Researcher: The site on this 14-3-3 domain-containing protein is mostly helical and mixes hydrophobic side chains with charged ones. A binder has to cover the greasy parts without leaving nearby charges buried and unpaired.

The target sequence is: MKGDYYRYIAEFSTGEKRNKAADNADQAYKDATNIAQSELQVTHPIRLGLALNYSVFYYEVLNQPEEACKMARKAFEDAIAELDNVSEDSYKDSTLIMQLLRDNLTLWTSDQDGGDGAA

The starting nanobody is: ELQLVESGGGLVQAGGSLTVSCAASGDISSINSIGWSRQAPGKERELVAEIIFGEYIKYADTVKGRFTISRDNAKNTLYLQMNSLKPEDTAMYYCAAKALGEDGGREIHWGQGTQVTVSG

Computed backbone of the complex, before any changes:
Amino acid sequence: MKGDYYRYIAEFSTGEKRNKAADNADQAYKDATNIAQSELQVTHPIRLGLALNYSVFYYEVLNQPEEACKMARKAFEDAIAELDNVSEDSYKDSTLIMQLLRDNLTLWTSDQDGGDGAA
Amino acid sequence: ELQLVESGGGLVQAGGSLTVSCAASGDISSINSIGWSRQAPGKERELVAEIIFGEYIKYADTVKGRFTISRDNAKNTLYLQMNSLKPEDTAMYYCAAKALGEDGGREIHWGQGTQVTVSG
């Protein structure tokens, strides 16, 4: 996925190169998200995997943990509501990615709760 | 190999309370969600309450605020506390676990059910 490629570049770059790659990654993730939301069910492994990767981008590259959690939580909760409708061919992949979303939310909210508000 | 055994059903007066239980045994490690469904005579089985991924709790609108689902992990037992019971709550109550099968597909395991009858 194009967003993942630019995310890797941003993680290993500094200064203007990092900012440019991050902007390219954000645009690529946004474009993919618009397509996935119009074409795929909330439980589809591709849609869930995109939400996972985009939320990680928000958390680790953009340093926006609140937005990362909102994105991951929305994807997880929307999928929970439709979990009984997932195809048998997709069930394993969908539930695996949902578990990863939940794991990130647990970690990220624990970091926020345990974080030092030194400001 | 996963087995679910319900208990605690019975006859109760409208406005009363009752707790039903579901004891799980066997291979419980593959369970993605566990919960309660009910089936009234002549009607389709409907979800009542469910715990999904051990954390997310979901209730049917018709029982929200009156019923509470909980579990005791040490006993592998699921509970449904039913308060302010109404005659329309009369149904066979089934414990159901949704698990990932060895082939990666969904498996649904049902108990035999426990009858709850609410007299008006």
């Amino acid at each position: 996925m194009k967003g993942d490629y630019y995310r890797y570049i941003a993680e290993f770059s500094t200064g203007e190169k990092r900012n440019k790659a991050a902007d390219n990654a954000d645009q690529a993730y946004k474009d993919a998200t618009n397509i996935a939301q119009s074409e795929l069910q909330v439980t589809h492994p591709i849609r869930l995997g995109l939400a996972l990767n985009y939320s990680v981008f928000y958390y680790e590259v953009l340093n926006q943990p609140e937005e990362a959690c909102k994105m991951a939580r929305k994807a997880f909760e929307d999928a929970i509501a439709e979990l009984d409708n997932v195809s048998e061919d997709s069930y394993k992949d969908s539930t695996l990615i949902m578990q990863l979303l939940r794991d990130n939310l647990t970690l990220w909210t624990s970091d926020q709760d345990g974080g030092d508000g030194a400001a | 190999e996963l087995q679910l055994v319900e208990s605690g059903g019975g006859l109760v007066q409208a406005g009363g309370s009752l707790t039903v239980s579901c004891a799980a045994s066997g291979d419980i490690s593959s369970i993605n969600s566990i919960g309660w469904s009910r089936q009234a005579p002549g009607k389709e089985r409907e979800l009542v309450a469910e715990i999904i991924f051990g954390e997310y709790i979901k209730y049917a609108d018709t029982v929200k605020g009156r019923f509470t689902i909980s579990r005791d992990n040490a006993k592998n037992t699921l509970y449904l506390q039913m308060n302010s019971l109404k005659p329309e709550d009369t149904a066979m109550y089934y414990c159901a676990a949704k698990a990932l099968g060895e082939d990666g597909g969904r498996e649904i395991h049902w108990g035999q059910g426990t009858q709850v009858t609410v007299s008006g």

How do they meet?

Modeller: Every structure and binding outcome here is a computational prediction, not a measurement. Numbering runs sequentially along each chain, without an antibody scheme.

In the binder's CDR1, N32 hydrogen-bonds to target Y91. In CDR2, F53 lies against target F76, I80, T95 and M98, I52 and Y56 rest on target I80, and E50 sits near the like charge of target D84. In CDR3, K98 pairs with that aspartate, L100 covers target Y91 and K92, and G104 shares a backbone hydrogen bond with K92. Binder R106 leans on Y91 and hydrogen-bonds to the target backbone at L83 and V86.

Researcher: Taking that nanobody as the reference, what do the mutations F53->E + A99->V + R106->F do?

Modeller: They give a much poorer predicted binder, with no reliable placement on the target. Glutamate puts a charge where F53 meets a hydrophobic patch, and phenylalanine cannot make arginine's side-chain hydrogen bonds. Either could be costly. Binder A99 only grazes target Y91, but its share cannot be separated.

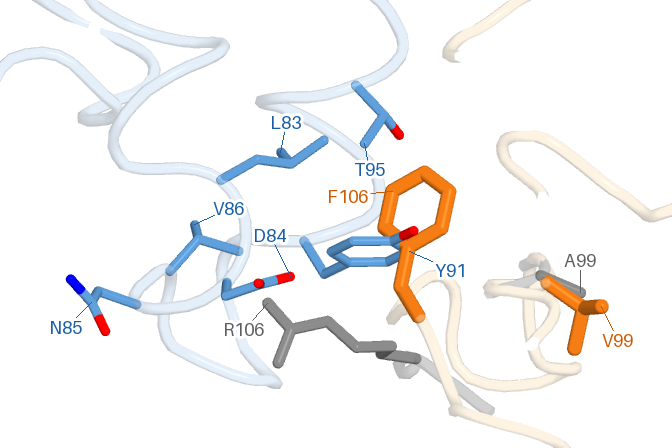
R106->F and A99->V are laid onto the reference pose near target L83, V86 and Y91, with old side chains gray, new ones orange and target residues blue. Throughout, dashed lines are the polar contacts of just the one model drawn; the description keeps to bonds found in a majority of the models.

Researcher: What about I28->T + N32->V, both in CDR1?

Modeller: This mutant is a better predicted binder and becomes the reference. Position 32 trades its hydrogen bond to target Y91 for packing against target T95, whose methyl group suits a small hydrophobic neighbour. Neither residue at 28 holds a contact, so valine is the likelier cause.

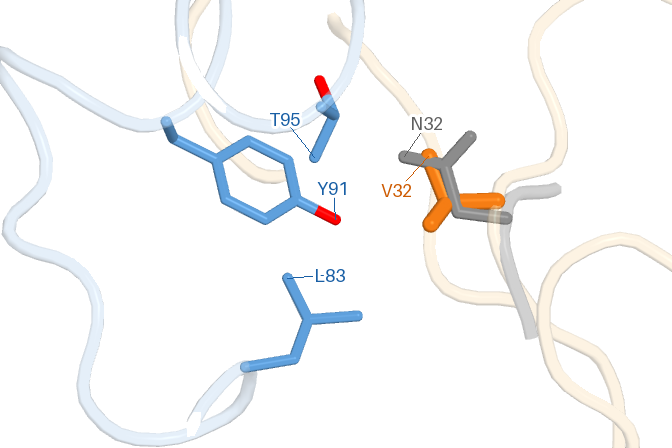
N32->V is shown with target L83, Y91 and T95.

Researcher: How does V32->F + L100->G + R106->D fare?

Modeller: It is a far poorer predicted binder, and its pose is uncertain. Glycine removes the side chain covering target Y91 and K92. Binder R106 forms a salt bridge with target E88 in this reference, so aspartate could turn attraction into repulsion. Phenylalanine may also crowd target T95.

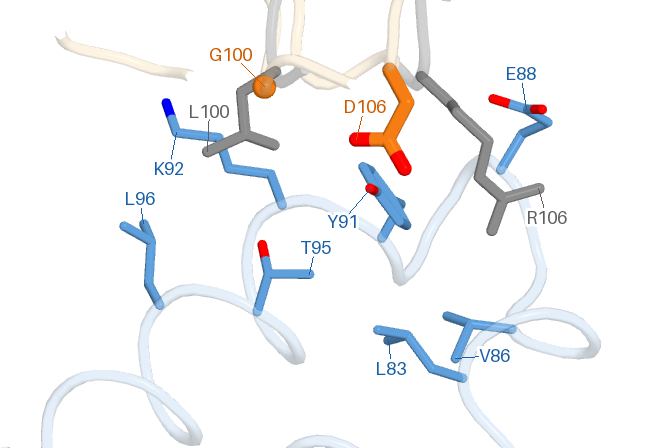
R106->D and L100->G are overlaid on the reference pose beside target E88, Y91 and K92.

Researcher: And V32->N + E55->L?

Modeller: The result is a poorer predicted binder. Asparagine regains the hydrogen bond to target Y91 but gives up the packing on T95. In CDR2, E55 loses its salt bridge to target R102, which leucine hardly reaches. Both losses may contribute.

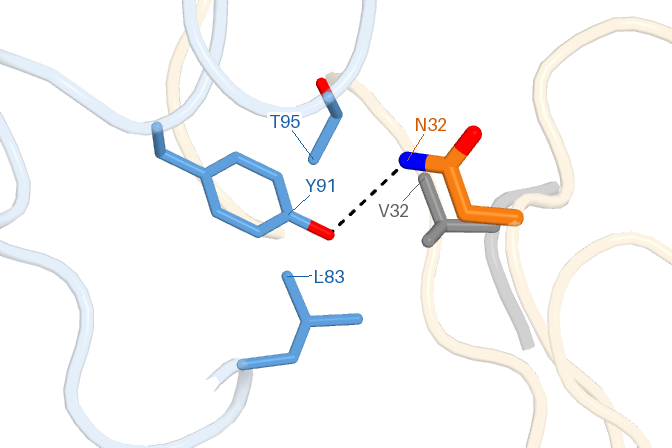
V32->N appears beside target L83, Y91 and T95.

Researcher: What happens with V32->I + G104->P + R106->T?

Modeller: That makes a much poorer predicted binder, without a dependable pose. Threonine lacks the reach and charge that let R106 engage target V86 and E88. Binder G104 only brushes the target here, but proline could distort CDR3 by restricting its backbone. Isoleucine adds bulk beside target T95, with unknown effect.

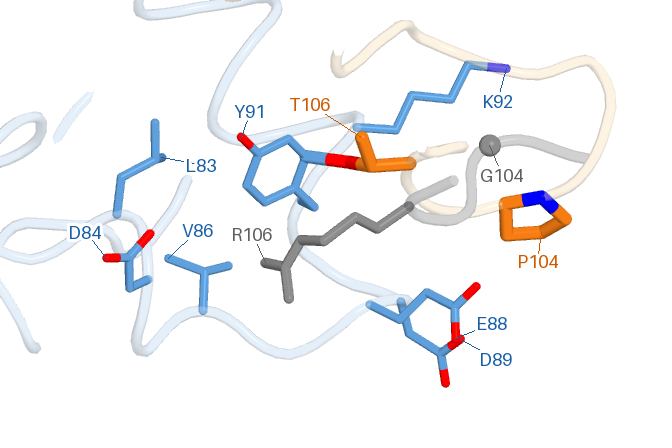
R106->T and G104->P are drawn with target V86, E88, Y91 and K92.

Researcher: What of F53->K + K58->Y + R106->M?

Modeller: This is also a much poorer predicted binder, and no convincing complex emerges. Lysine brings charge to the hydrophobic patch around target F76 and I80. The other mutations remove the positive partners in salt bridges from binder K58 to target D84 and from binder R106 to target E88, plausibly adding to the cost.

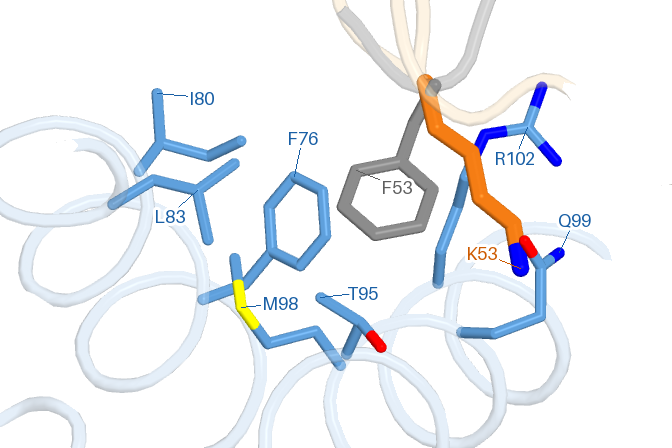
F53->K is superimposed on the reference pose among target F76, I80, T95 and M98.

Researcher: How about V32->T + F53->W?

Modeller: The pair yields a far poorer predicted binder, whose position cannot be trusted. Threonine keeps valine's shape but swaps a methyl for a hydroxyl next to target T95. Tryptophan stays aromatic but is larger than the ring lying on target F76, I80 and M98. Polarity, size or both may be responsible.

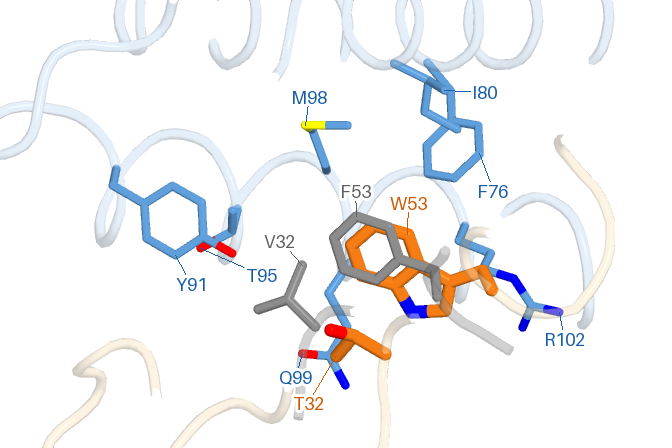
F53->W and V32->T are shown near target F76, I80, Y91 and T95.

Researcher: What does I52->Y + L100->D + G104->E give?

Modeller: A poorer predicted binder, with its placement unresolved. Tyrosine enlarges a side chain resting on target I80. The new acids might seem suited to target K92, but L100 packs against that lysine and the Y91 ring, and aspartate is probably a weak substitute for its hydrocarbon surface.

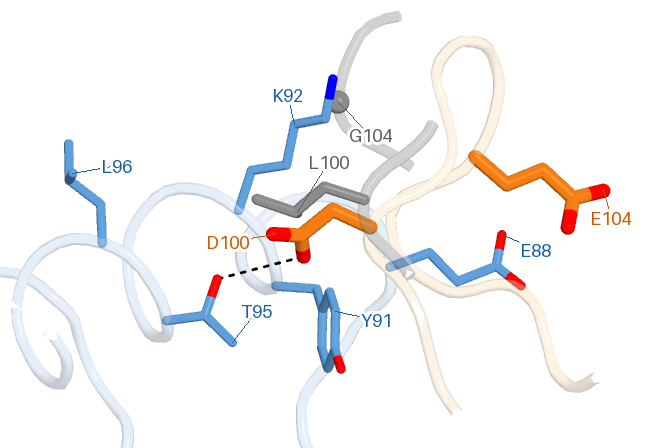
L100->D and G104->E appear with target E88, Y91 and K92.

Researcher: And T28->I + L100->V + R106->K?

Modeller: It is a better predicted binder, so all three mutations enter the reference. Valine still covers target Y91 and K92. Lysine keeps the packing on Y91 and the backbone hydrogen bond to target E88, though the E88 salt bridge and the bond to target V86 disappear. Binder V32 now reaches Y91 too, while position 28 still has no lasting contact. A snugger fit around that tyrosine may outweigh the lost polar interactions.

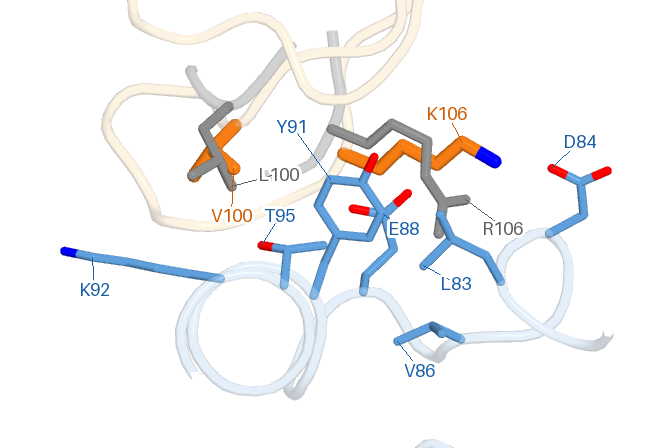
R106->K and L100->V are drawn beside target V86, E88, Y91 and K92.

Researcher: Where does V100->Y + G105->K + K106->L land?

Modeller: It comes out a much poorer predicted binder, lacking a credible pose. Tyrosine may be too bulky against target Y91 and K92. The positive charge moves to binder position 105, where glycine only skims target E88 and Y91, and a lysine there need not substitute for one at 106.

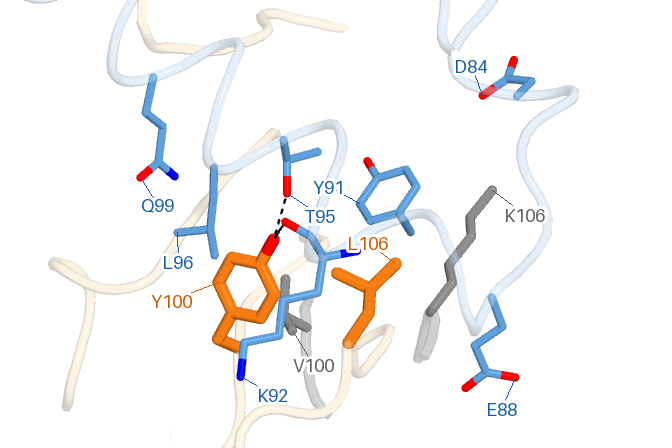
V100->Y and K106->L are shown with target E88, Y91 and K92.

Researcher: What about Y56->T + K58->I + G104->S?

Modeller: This mutant is a poorer predicted binder. Threonine still touches target I80, and position 58 has no persistent contact in either this reference or the mutant. Serine rests against target K92 but loses glycine's backbone hydrogen bond to it, which makes position 104 the most visible suspect.

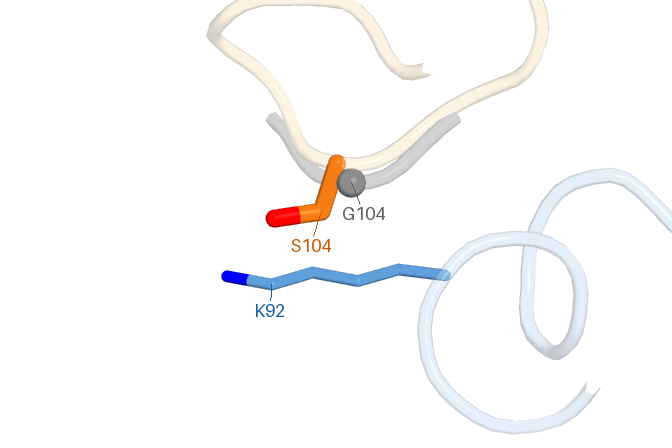
G104->S is shown next to target K92.

Researcher: How does K98->N + G104->R + K106->T compare?

Modeller: It is a far poorer predicted binder and cannot be placed with confidence. Asparagine cannot keep the salt bridge to target D84, arginine brings positive charge near target K92, and threonine offers little length to lay along target Y91. Any of these could matter.

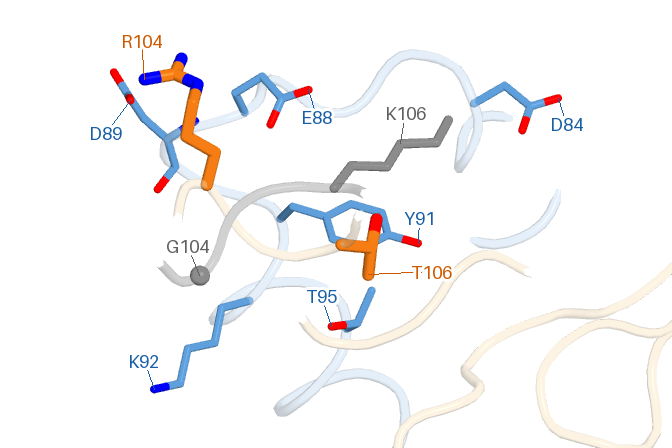
K106->T and G104->R are laid onto the reference pose near target E88, Y91 and K92.

Researcher: And A99->I + G104->M + K106->I?

Modeller: Again a much poorer predicted binder results, with no settled pose. All three make CDR3 more hydrophobic, yet the reference loop also uses backbone hydrogen bonds to target K92 and E88. Added bulk and branching may disturb the shape those bonds need.

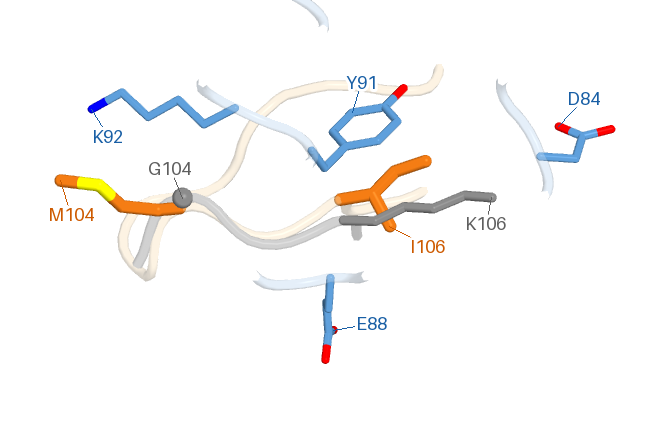
G104->M and K106->I appear beside target E88, Y91 and K92.

Researcher: What follows from K58->H + K98->V + K106->N?

Modeller: A far poorer predicted binder, whose docking is unclear. Binder K58 has no stable contact to lose, but K98 pairs with target D84 and K106 lies along target Y91. Stripping lysines from a face opposite the acidic D84 and E88 probably weakens the charge match as well as the packing.

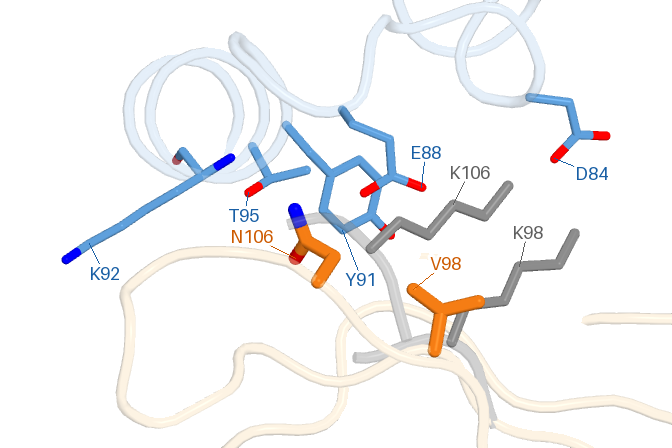
K106->N and K98->V are overlaid on the reference pose with target D84, E88 and Y91.

Researcher: What does V32->H + F53->W + Y56->M do?

Modeller: It produces a much poorer predicted binder. Histidine hydrogen-bonds to target Y91 in place of valine's packing on Y91 and T95. Tryptophan keeps phenylalanine's packing partners and gains a hydrogen bond to target Q99, while its backbone bond to target R102 gives way to packing. Methionine stays on target I80. Losing V32 may matter, but the contacts do not readily explain so large a drop.

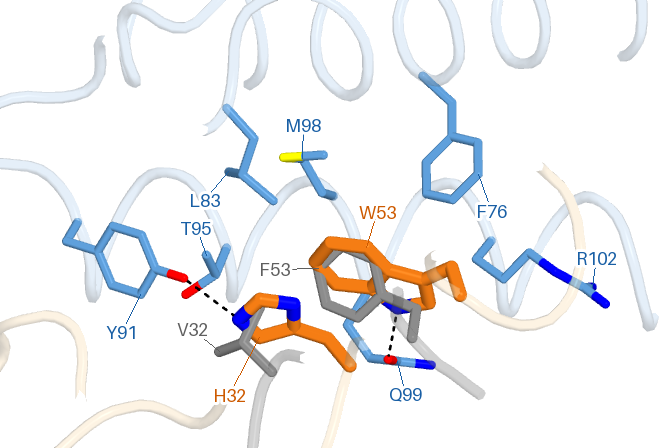
F53->W and V32->H are drawn among target F76, Y91, T95, Q99 and R102.

Researcher: How about I52->M + K106->H?

Modeller: That is a poorer predicted binder. Methionine still meets target I80, and histidine preserves both the backbone hydrogen bond to target E88 and the packing on Y91, so the contacts leave the result unexplained. Histidine is mostly uncharged and methionine is more flexible than isoleucine, either of which could cost something.

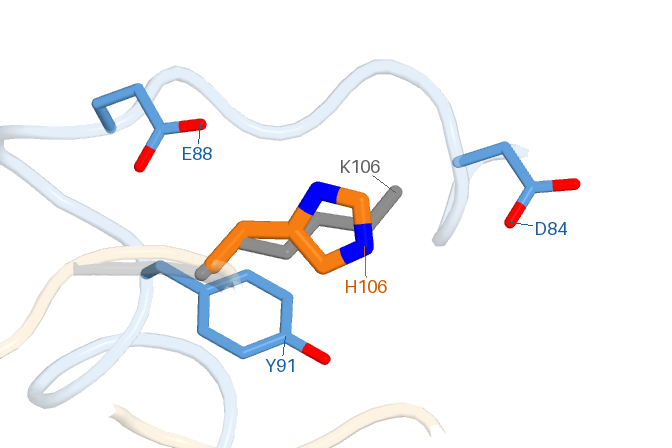
K106->H is shown with target D84, E88 and Y91.

Researcher: And V32->Q + G54->Q?

Modeller: Together they make a much poorer predicted binder. The longer, polar residue at 32 only grazes target Y91 and T95, where valine packs against both. At 54, glutamine gains just a glancing contact with target R102, and replacing glycine might strain CDR2.

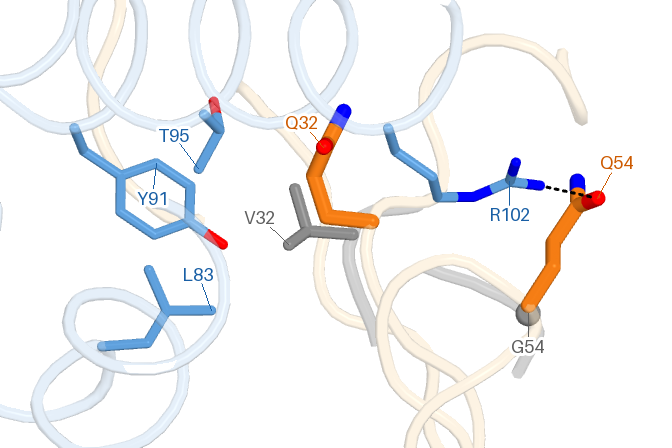
V32->Q and G54->Q appear near target Y91, T95 and R102.

Researcher: What happens with Y56->V + V100->P + K106->R?

Modeller: This one is a better predicted binder and takes over as the reference. Valine maintains the contact with target I80 without a ring. Proline still covers target Y91 and K92 and may stiffen CDR3 usefully. Arginine retains lysine's contacts and adds a hydrogen bond to the backbone of target L83. The salt bridge from binder K98 to target D84 is lost, so it appears dispensable here. No single mutation can be credited.

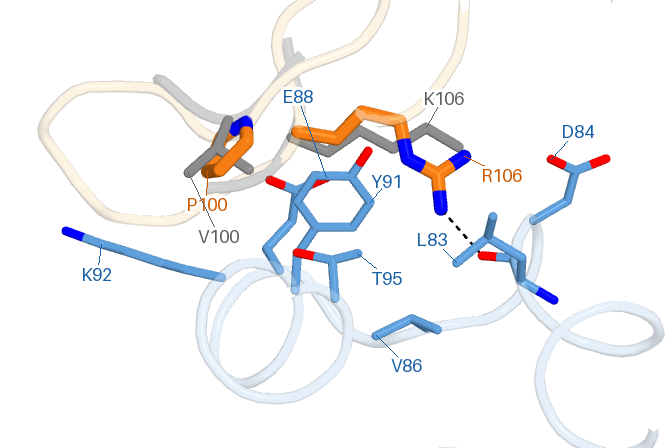
K106->R and V100->P are drawn with target L83, E88, Y91 and K92.

Researcher: How does P100->Q + G104->W + R106->I fare?

Modeller: It is a far poorer predicted binder, with no trustworthy arrangement on the target. Glutamine puts a flexible polar group by target Y91, tryptophan replaces the glycine bonded to target K92, and isoleucine cannot donate arginine's hydrogen bond to target L83. The loop probably loses both shape and chemical fit.

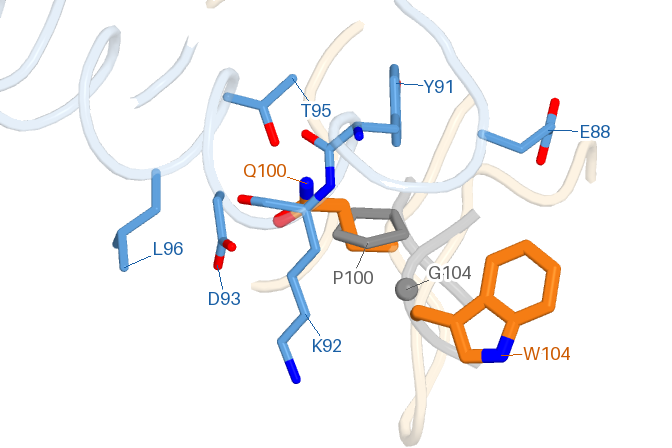
P100->Q and G104->W are superimposed on the reference pose near target Y91, K92 and T95.

Researcher: Which design ranks highest overall?

Modeller: The reference reached with Y56->V + V100->P + K106->R, which differs from the start by N32->V + Y56->V + L100->P. It is a much better predicted binder than the starting nanobody, and its modelled interface is moderately confident.

Its sequence is: ELQLVESGGGLVQAGGSLTVSCAASGDISSIVSIGWSRQAPGKERELVAEIIFGEVIKYADTVKGRFTISRDNAKNTLYLQMNSLKPEDTAMYYCAAKAPGEDGGREIHWGQGTQVTVSG

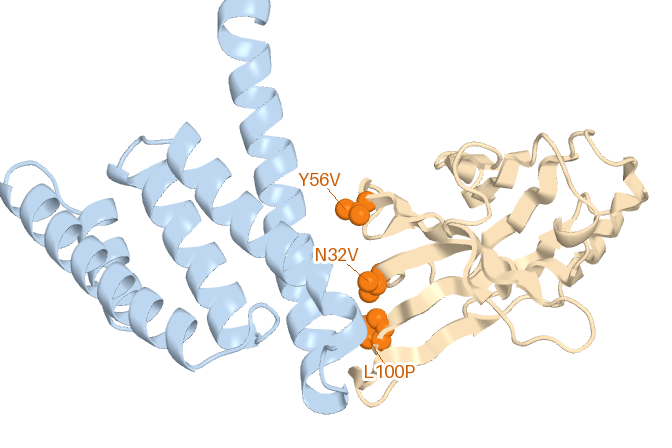
The whole final complex is shown with the target pale blue, the binder pale orange and side chains differing from the start as orange spheres.

Researcher: So what does this target want from a binder?

Modeller: The predictions favor phenylalanine at binder position 53, over target F76, I80, T95, M98 and Q99. Nearby, valine at 56 is enough to contact target I80, and E55 pairs with target R73 in the final model.

Around target Y91, they favor compact nonpolar side chains, valine at 32 and proline or valine at 100, with a long, positive arginine or lysine at 106. Glycine at 104 allows a backbone hydrogen bond to target K92.

They disfavor charge or extra bulk at 53, polar or larger residues at 32, any tested replacement of G104, and neutral or acidic residues at 106. Because every mutant combines mutations, these preferences are inferred from recurring patterns, and none is established in isolation.